# An antibody against the tryptophan site of an archaeal ArsR regulator

A tryptophan on a β-strand, flanked by hydrophobic side chains and a positively charged helix, marked the site that an antibody Fv was designed to recognize. The target was an ArsR family transcriptional regulator from Archaea, or possibly one domain of it. All structures and outcomes here were computed, with no binding measurements behind them.

Target sequence: MTSDDLLPMIWDALGADRLTTLEATDRLEDLFKYRCPDDLAKTLMKFRKAGLIKGEISMDRGGWVWWVDDECRSKGV

Starting VH and VL: VH: QVQLVQSGAEVKKPGASVKVSCKASGYTFTDFSMHWVRQAPGQGLEWMGYIEPENGAAKYNEKFKGKATMTSDTSASTAYMELSSLRSDDTAVYYCARFDDEDVFALDYWGQGTTVTVSS VL: DIVMTQSPSTLSASVGDRVTITCKASQSVFSVLAWYQQKPGKAPKLLISDADTLQSGVPSRFSGSGSGTEFTLTISSLQPDDFATYFCQQNELLPMTFGQGTKLEIK

Co-folded model of the target and the binder:
């Protein structure tokens, strides 16, 4: 599976939520039976740089948090 | 070129306060958070927290809440950290460092450090 | 807080040696780990970000590997300029935390 194949799955896992990296991993595994690699963060950061997801480091959540909005979805597949 | 230039060394008595400055150049100051890192003599590095110059929001490592206050002046491209109620165990070198959250995801440029010495 | 444990704490080596420094995280930090070099009286310098990405201007003898909880910094052929203290740092989780450092000394 290539990183481009992961984008629809990541969008579905994020849904309308803001998730930590671990929460996103858990949801990908629950929804798709996808065993996330330890380097999933590289994929998330790549998509963030491309404007396909959003992310920020959050003290309140204790680390990186990811989400997708309408702006991101308009740039995708 | 990205540069972070810090204010000079300070010698203080216990109970005093000190304000360290970190002047940034060579990049858009408001695009990056500015972090502060402490290094006590002969010791490792401790992350203290950061300021977001875009909105003035500061976030602190719990260890330094009440000790450190982080601010910035966007018109001067300068970040500040004030340490209050100084004690001898606040003696350390204090670094500012820029965090790149776009390509690098690390502290990519550091100031030269400011030595704060607290002695009676 | 995520504890970053480096090994060894001190390493004695000769010019030309291959050296390896290990950093272990108390929980997964995915790949969000950096390595810094610090010489006496100087600020740390970023060498490697995102576990394995060599920074511009850093000699190619430096490399990083690992993900999850275990990471390594390797210097393939030690040069005189490489005698310094090395720190790992995770920044996936807050507070960001550094390893305690590895002092690389000339034998």
């Amino acid at each position: 599976m290539t990183s481009d194949d992961l984008l629809p799955m990541i969008w579905d896992a994020l849904g309308a939520d803001r998730l930590t990296t671990l929460e996103a991993t858990d949801r990908l595994e629950d929804l798709f039976k996808y065993r996330c690699p330890d380097d999933l963060a590289k994929t998330l950061m790549k998509f963030r740089k491309a404007g396909l997801i959003k992310g920020e480091i959050s003290m309140d959540r204790g680390g990186w948090v990811w989400w997708v909005d309408d702006e991101c979805r308009s740039k995708g597949v | 070129q990205v540069q972070l230039v810090q204010s000079g060394a300070e010698v203080k008595k216990p109970g005093a306060s000190v304000k360290v400055s970190c002047k940034a150049s060579g990049y858009t100051f408001t695009d990056f958070s500015m972090h502060w890192v402490r290094q006590a003599p002969g010791q490792g590095l401790e992350w203290m927290g950061y300021i977001e110059p875009e909105n003035g929001a500061a976030k602190y490592n719990e260890k330094f809440k009440g000790k450190a206050t982080m601010t910035s002046d966007t018109s001067a491209s300068t970040a500040y950290m004030e340490l209050s109620s100084l004690r001898s165990d606040d003696t350390a070198v204090y670094y500012c460092a820029r965090f790149d959250d776009e390509d690098v995801f690390a502290l990519d440029y550091w100031g030269q450090g400011t030595t704060v010495t607290v002695s009676s | 807080d995520i504890v970053m444990t480096q090994s060894p704490s001190t390493l004695s080596a000769s010019v030309g040696d291959r050296v390896t420094i290990t950093c272990k995280a108390s929980q997964s930090v995915f790949s969000v780990l950096a390595w810094y070099q610090q010489k006496p009286g100087k600020a740390p310098k970023l060498l490697i970000s995102d576990a394995d990405t060599l920074q511009s201007g850093v000699p190619s003898r430096f490399s990083g590997s690992g993900s999850g909880t275990e990471f390594t910094l390797t210097i393939s052929s030690l040069q005189p300029d490489d005698f310094a203290t090395y720190f790992c740092q995770q920044n996936e989780l807050l507070p960001m935390t550094f390893g305690q450092g590895t002092k690389l000394e000339i034998k």

Residues are numbered sequentially along each chain, not by an antibody scheme. In the starting model, that tryptophan, target Trp64, lay between CDR-H3 and CDR-L3. A script chose the replacements, making each design from the best one so far, called the template.

## The VL loops around target Thr21 and Trp64

Design 1 carried VL Phe30→Tyr/Ser31→Ala/Glu92→Asp. Phe30 had rested against target Thr21, Asp38 and Ala41, and Ser31 against target Asp39 and Lys42. Glu92 had hydrogen-bonded to target Thr21 and met Trp64 through both packing and a backbone hydrogen bond. Predicted affinity fell sharply. No reliable complex emerged, so the loss could not be traced to any one replacement.

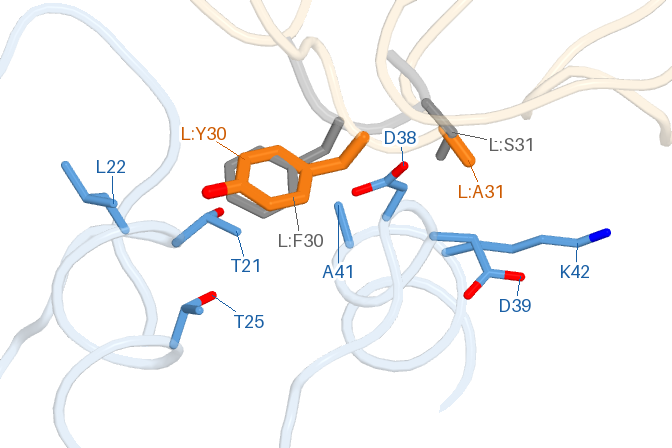
VL Phe30→Tyr/Ser31→Ala, with old side chains gray, new ones orange and target residues, including Thr21, Asp39 and Lys42, blue. The close-ups each come from a single predicted structure, whose polar contacts are dashed; the description keeps to bonds found in a majority of the models.

Design 2 combined VL Val32→Ser/Asp50→Asn/Glu92→Asp. Val32 had touched target Met45, Asp50 had formed a salt bridge with target Lys42, and Glu92 had reached target Thr21. The result was a large predicted loss, again without a dependable binding pose. Giving up a hydrophobic contact and a charge pair together may have contributed.

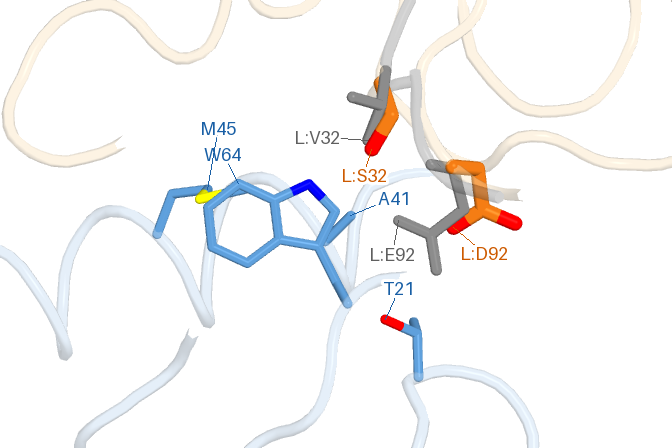
VL Val32→Ser/Glu92→Asp beside target Thr21, Met45 and Trp64.

Design 3 isolated VL Glu92→Asp, shortening the acid that lay against target Thr21 and Trp64. Predicted affinity fell. Aspartate kept the backbone bond to Trp64 but lost the packing there and the bond to Thr21, probably for lack of reach. VL Phe30 also left target Ala41, and the salt bridge from VL Asp50 to target Lys42 disappeared. Conserving a charge did not conserve the contacts.

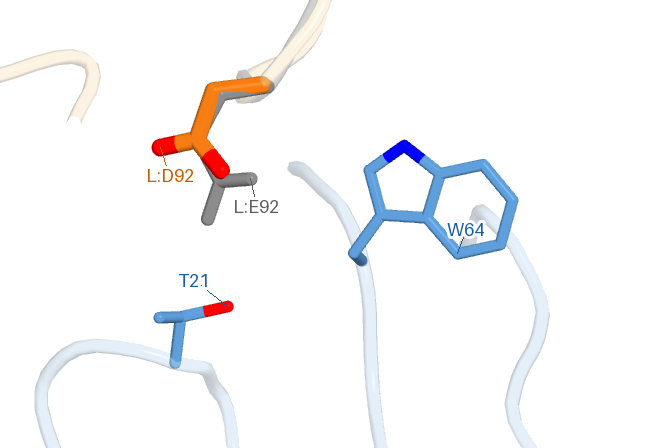
VL Glu92→Asp with target Thr21 and Trp64.

Design 4 made VL Asn91→Ser, at a residue joined to target Trp64 by a backbone hydrogen bond. Predicted affinity rose, and this became the template. Serine made the same bond, so the contacts did not explain the gain, though a smaller side chain may have fitted the loop more easily.

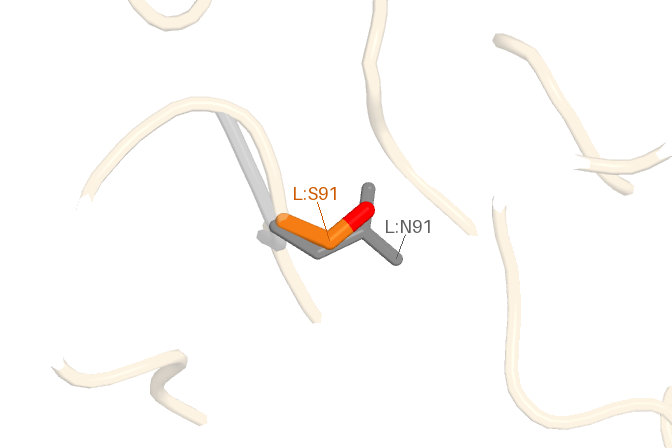
VL Asn91→Ser, with no target residue close enough to be drawn.

Design 5 introduced VL Val32→Phe, where valine had touched only target Met45. This brought a predicted loss. The ring spread across target Ala41, Met45, Trp64 and Trp66, but packing vanished between VH Trp47 and target Met59, VL Ser31 and target Asp39, and VL Asp50 and target Lys42. Accommodating the ring may have shifted the Fv, at a cost that this template could not offset.

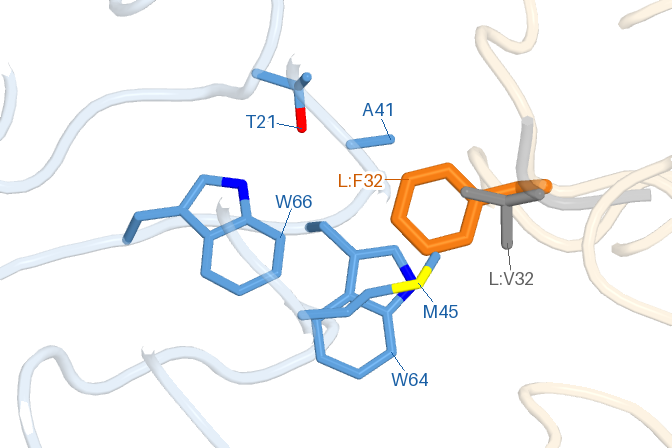
VL Val32→Phe among target Ala41, Met45, Trp64 and Trp66.

## CDR-H3 and CDR-L1 along the target helices

Design 6 paired VH Glu102→Arg/VL Phe30→Glu. Glu102 had only grazed target Arg48 and Lys49, while Phe30 in this template covered target Thr21, Leu22, Asp38 and Ala41. Predicted affinity dropped steeply, and the Fv could not be placed with confidence. Repulsion was plausible at both positions, since arginine would approach basic target residues and glutamate an acidic one.

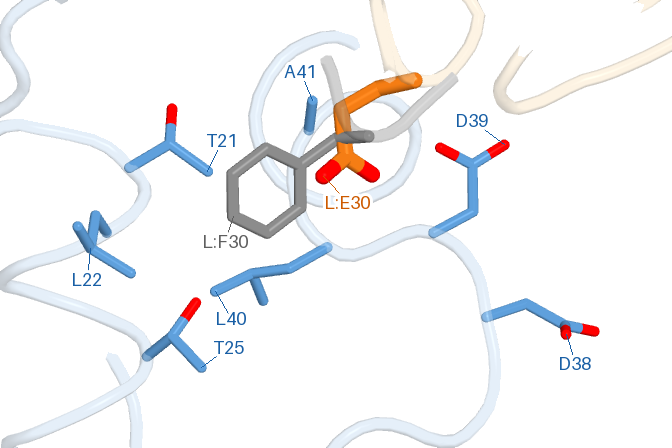
VL Phe30→Glu near target Thr21, Leu22, Asp38 and Ala41.

Design 7 tested VH Phe99→Gln/VL Ser31→Gln. The phenylalanine had brushed target Trp64, and the serine had lain against target Asp39 and Lys42. A large predicted loss followed. VH Gln99 still skimmed Trp64, while VL Gln31 gained a backbone bond to target Asp38 but left Lys42. Although other contacts formed, VL Asp50 lost its salt bridge, VL Val32 left target Met45 and VH Asp101 left Trp64. The new contacts were apparently a poor exchange for these.

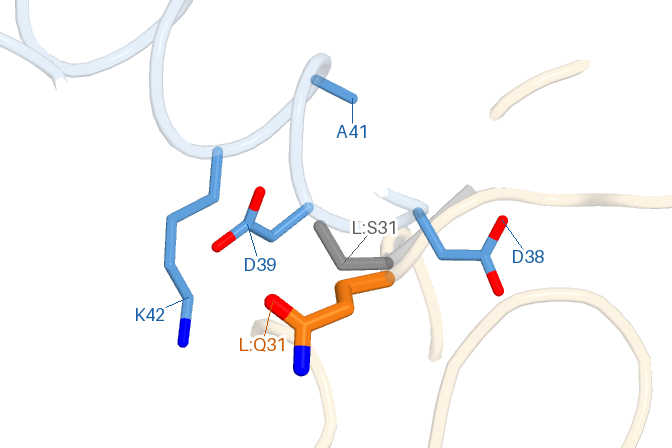
VL Ser31→Gln beside target Asp38, Asp39 and Lys42.

## CDR-L3 against the target strands

Design 8 made VL Ser91→Lys, where serine had held the backbone bond to target Trp64. Predicted affinity fell far below the template's. That bond survived and CDR-L1 gained contacts with target Asp39, but VH Asp101 and Phe105 came away from Trp64, and VH Trp47 from target Met59. Serine, asparagine and lysine thus ranked from smallest to largest, suggesting that space here was limited.

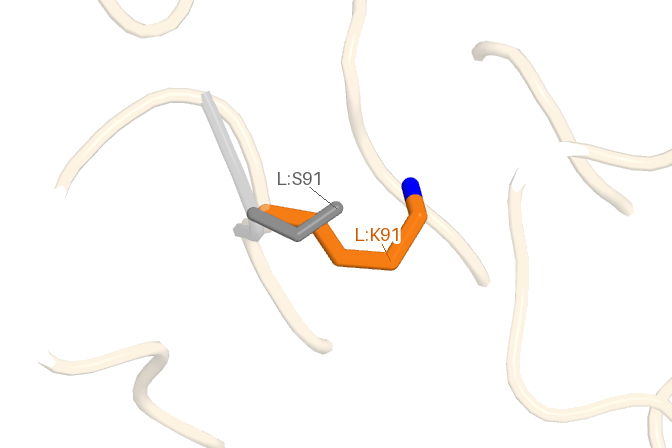
VL Ser91→Lys, with no target residue near enough to appear.

Design 9 carried VL Phe30→His/Ser31→Ala/Glu92→Leu. Phe30 and Glu92 had both contacted target Thr21, and Ser31 had touched target Asp39 and Lys42. The predicted loss was large. With no trustworthy pose, the cause remained open, although leucine's side chain could not have supplied glutamate's hydrogen bond.

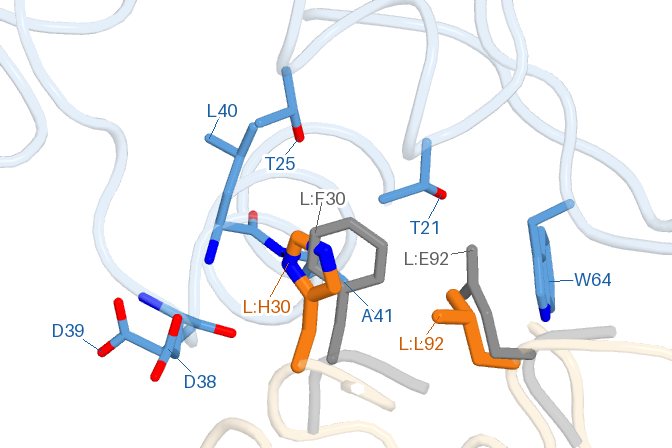
VL Phe30→His/Glu92→Leu with target Thr21, Asp38, Ala41 and Trp64.

Design 10 introduced VL Leu94→Tyr. Leucine had nestled against target Ile57, Met59 and Gly62, pairing its backbone with that of Gly62. This single replacement sent predicted affinity sharply down and left no convincing complex. The longer, rigid ring probably did not fit where the branched leucine had.

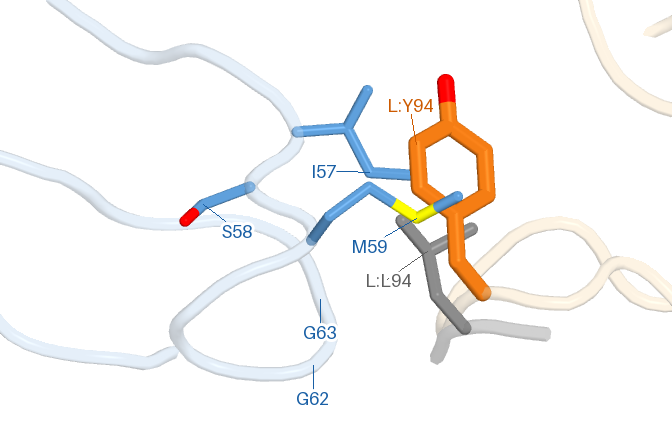
VL Leu94→Tyr beside target Ile57, Met59 and Gly62.

## The edges of the interface

Design 11 combined VH Asp100→Asn/VL Ser31→Ala/VL Glu92→Asp. Asp100 had made no lasting target contact, whereas Ser31 had met target Asp39 and Lys42, and Glu92 target Thr21 and Trp64. Predicted affinity fell heavily. Alanine preserved serine's contacts, but VL Asp92 again missed Thr21, and VL Asp50 lost its packing and salt bridge with Lys42. The resemblance to design 3 suggested that the shortened acid contributed.

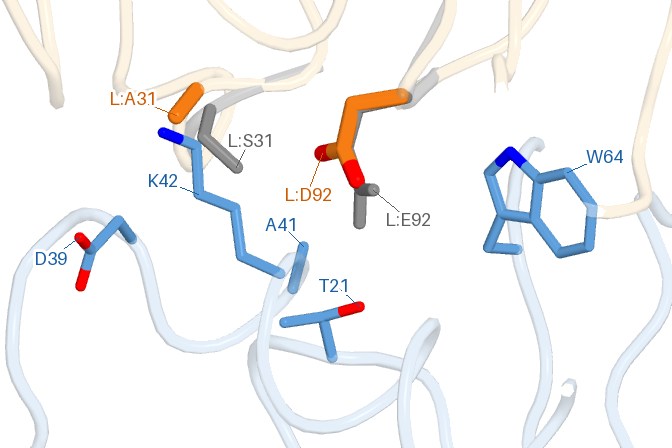
VL Ser31→Ala/Glu92→Asp near target Thr21, Asp39, Lys42 and Trp64.

Design 12 tested VH Lys59→Val/VL Phe30→Met/VL Ser31→Ile. The lysine had leaned on target Met59, and the VL pair had covered the target patch around Thr21, Asp39 and Lys42. This gave a large predicted loss and no reliable pose to explain it. Choosing hydrophobic side chains was evidently not enough.

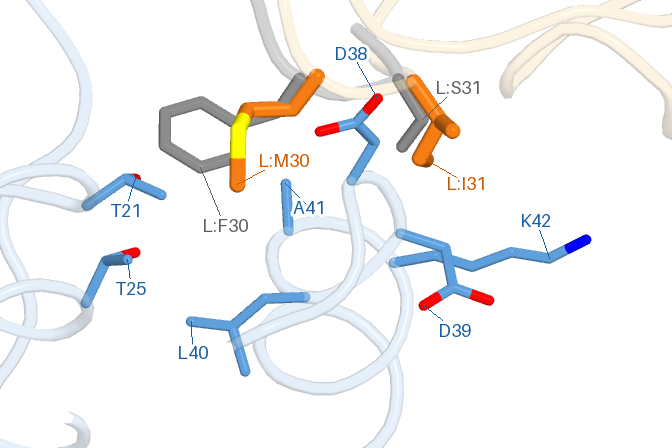
VL Phe30→Met/Ser31→Ile with target Thr21, Asp39, Ala41 and Lys42.

Design 13 made VL Glu92→Leu/Leu93→Glu, swapping neighbors. Glu92 had bonded to target Thr21, while Leu93 had only skirted target Gly62 and Gly63. Predicted affinity declined steeply. VL Leu92 retained just the backbone bond to target Trp64, VL Glu93 stayed marginal, and VL Asp50 lost its backbone bond to target Lys42. Moved one position along, the acid seemed unable to do its former job.

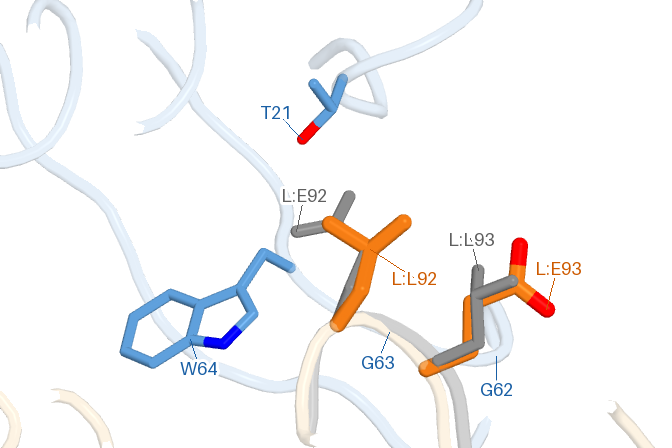
VL Glu92→Leu/Leu93→Glu beside target Thr21, Gly62, Gly63 and Trp64.

Design 14 paired VH Glu102→Asp/VL Phe30→Leu. The glutamate had hovered by target Arg48 and Lys49, and the ring had covered target Thr21, Leu22, Asp38 and Ala41. The outcome was a large predicted loss, with an uncertain pose. Like the other designs altering VL Phe30, it hinted that the phenyl ring mattered, without isolating its effect.

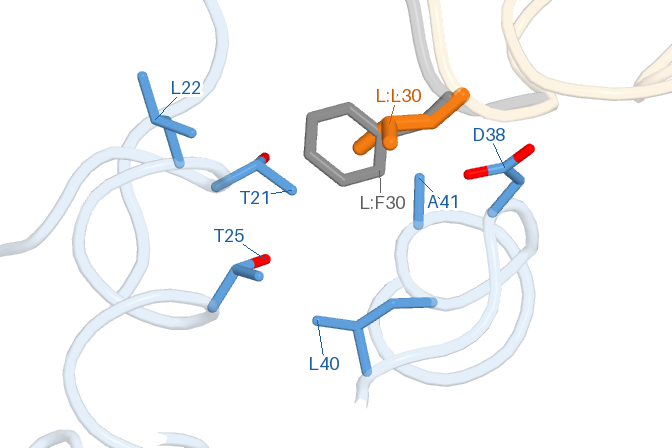
VL Phe30→Leu near target Thr21, Leu22, Asp38 and Ala41.

## Target Met59, Ile57 and the surface around Trp64

Design 15 combined VH Glu52→Ile/VL Val32→Phe. Glu52 had lacked a steady target partner, and Val32 had touched target Met45. Predicted affinity rose, and both replacements entered the template. VL Phe32 made the same contacts as in design 5, with the same losses elsewhere. Now, however, VH Ile52, Tyr50 and Ala57 closed around target Met59, and VH Phe99 reached target Ile57.

Only VH Ile52 separated this design from design 5, so it accounted for the reversal, probably by giving methionine a nonpolar neighbor in place of an acid. Whether it needed VL Phe32 was not tested.

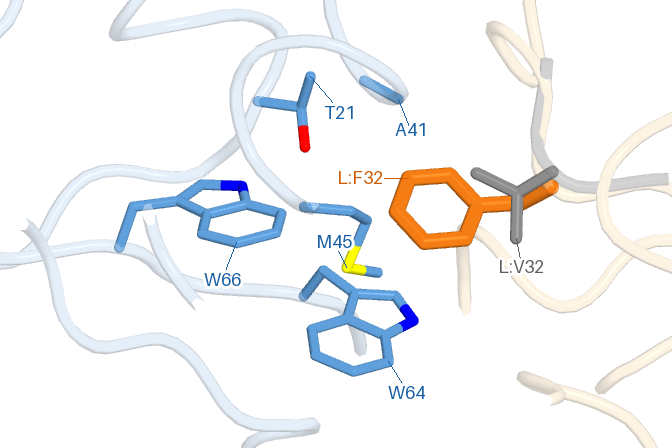
VL Val32→Phe with target Ala41, Met45, Trp64 and Trp66.

Design 16 carried VL Ser31→Ala/Glu92→His/Met96→Phe. In this template, Ser31 touched target Lys42, Met96 scarcely reached target Ile57, and Glu92 held only its backbone bond to target Trp64. The result was a predicted gain, and all three were kept. Ala31 stayed against Lys42, His92 made only glancing contacts, and Phe96 settled onto Ile57. Packing also appeared between VH Phe99 and target Trp64, VH Phe105 and target Arg48, and VL Phe32 and target Thr21, while VH Asp103 lost its salt bridge to target Lys49.

Fuller hydrophobic packing may have helped, and VL Glu92 was perhaps easier to replace once its bond to Thr21 had gone. No single replacement could be credited.

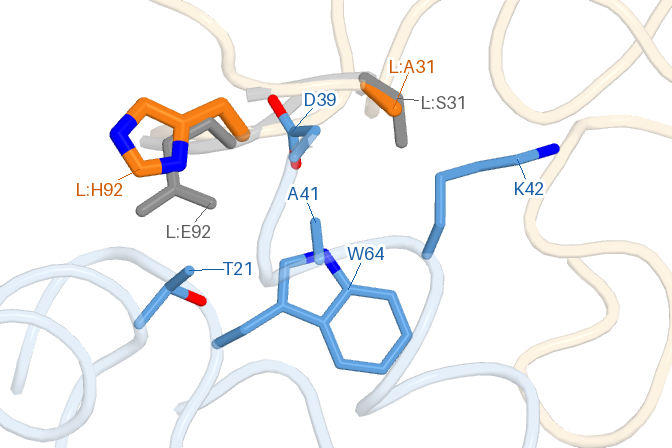
VL Ser31→Ala/Glu92→His beside target Thr21, Lys42 and Trp64.

## The whole interface

Design 16 was the best overall, with predicted affinity far above the start and a confidently modelled interface. It carried VH Glu52→Ile and VL Ser31→Ala/Val32→Phe/Asn91→Ser/Glu92→His/Met96→Phe.

Final VH and VL: VH: QVQLVQSGAEVKKPGASVKVSCKASGYTFTDFSMHWVRQAPGQGLEWMGYIIPENGAAKYNEKFKGKATMTSDTSASTAYMELSSLRSDDTAVYYCARFDDEDVFALDYWGQGTTVTVSS VL: DIVMTQSPSTLSASVGDRVTITCKASQSVFAFLAWYQQKPGKAPKLLISDADTLQSGVPSRFSGSGSGTEFTLTISSLQPDDFATYFCQQSHLLPFTFGQGTKLEIK

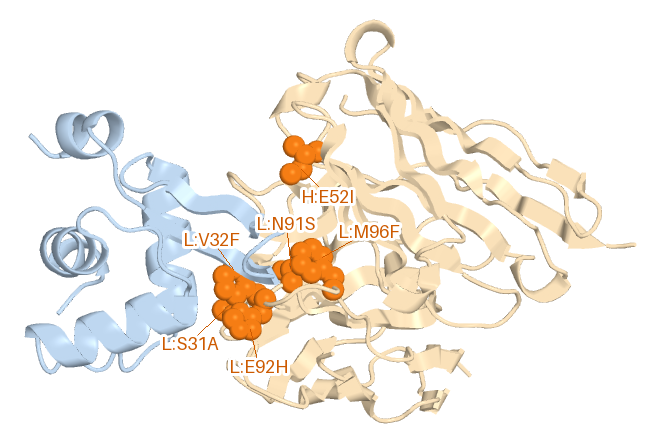
The final complex, with the target pale blue, the binder pale orange and side chains that differ from the start as orange spheres.

The predictions favored aromatic cover for target Trp64 and nearby Met45, supplied by VH Phe99, VH Phe105 and VL Phe32. That last ring was favored only alongside nonpolar VH Ile52 against target Met59. Target Ile57 took the hydrophobic side chains of VL Leu94 and Phe96, while VL Phe30 covered target Thr21 and Leu22. Acids suited the basic helix, with VH Asp101 at target Arg48 and VL Asp50 and Asp52 at target Lys42. At VL position 91, small serine fared best.

The predictions argued against lysine at VL 91, tyrosine at VL 94, and shortening VL Glu92 while it still reached Thr21. Every design that replaced VL Phe30 or broke the VL Asp50 salt bridge also lost predicted affinity, though neither change was isolated. Added bulk was best judged by what happened across the whole interface, since new local contacts could accompany a predicted loss.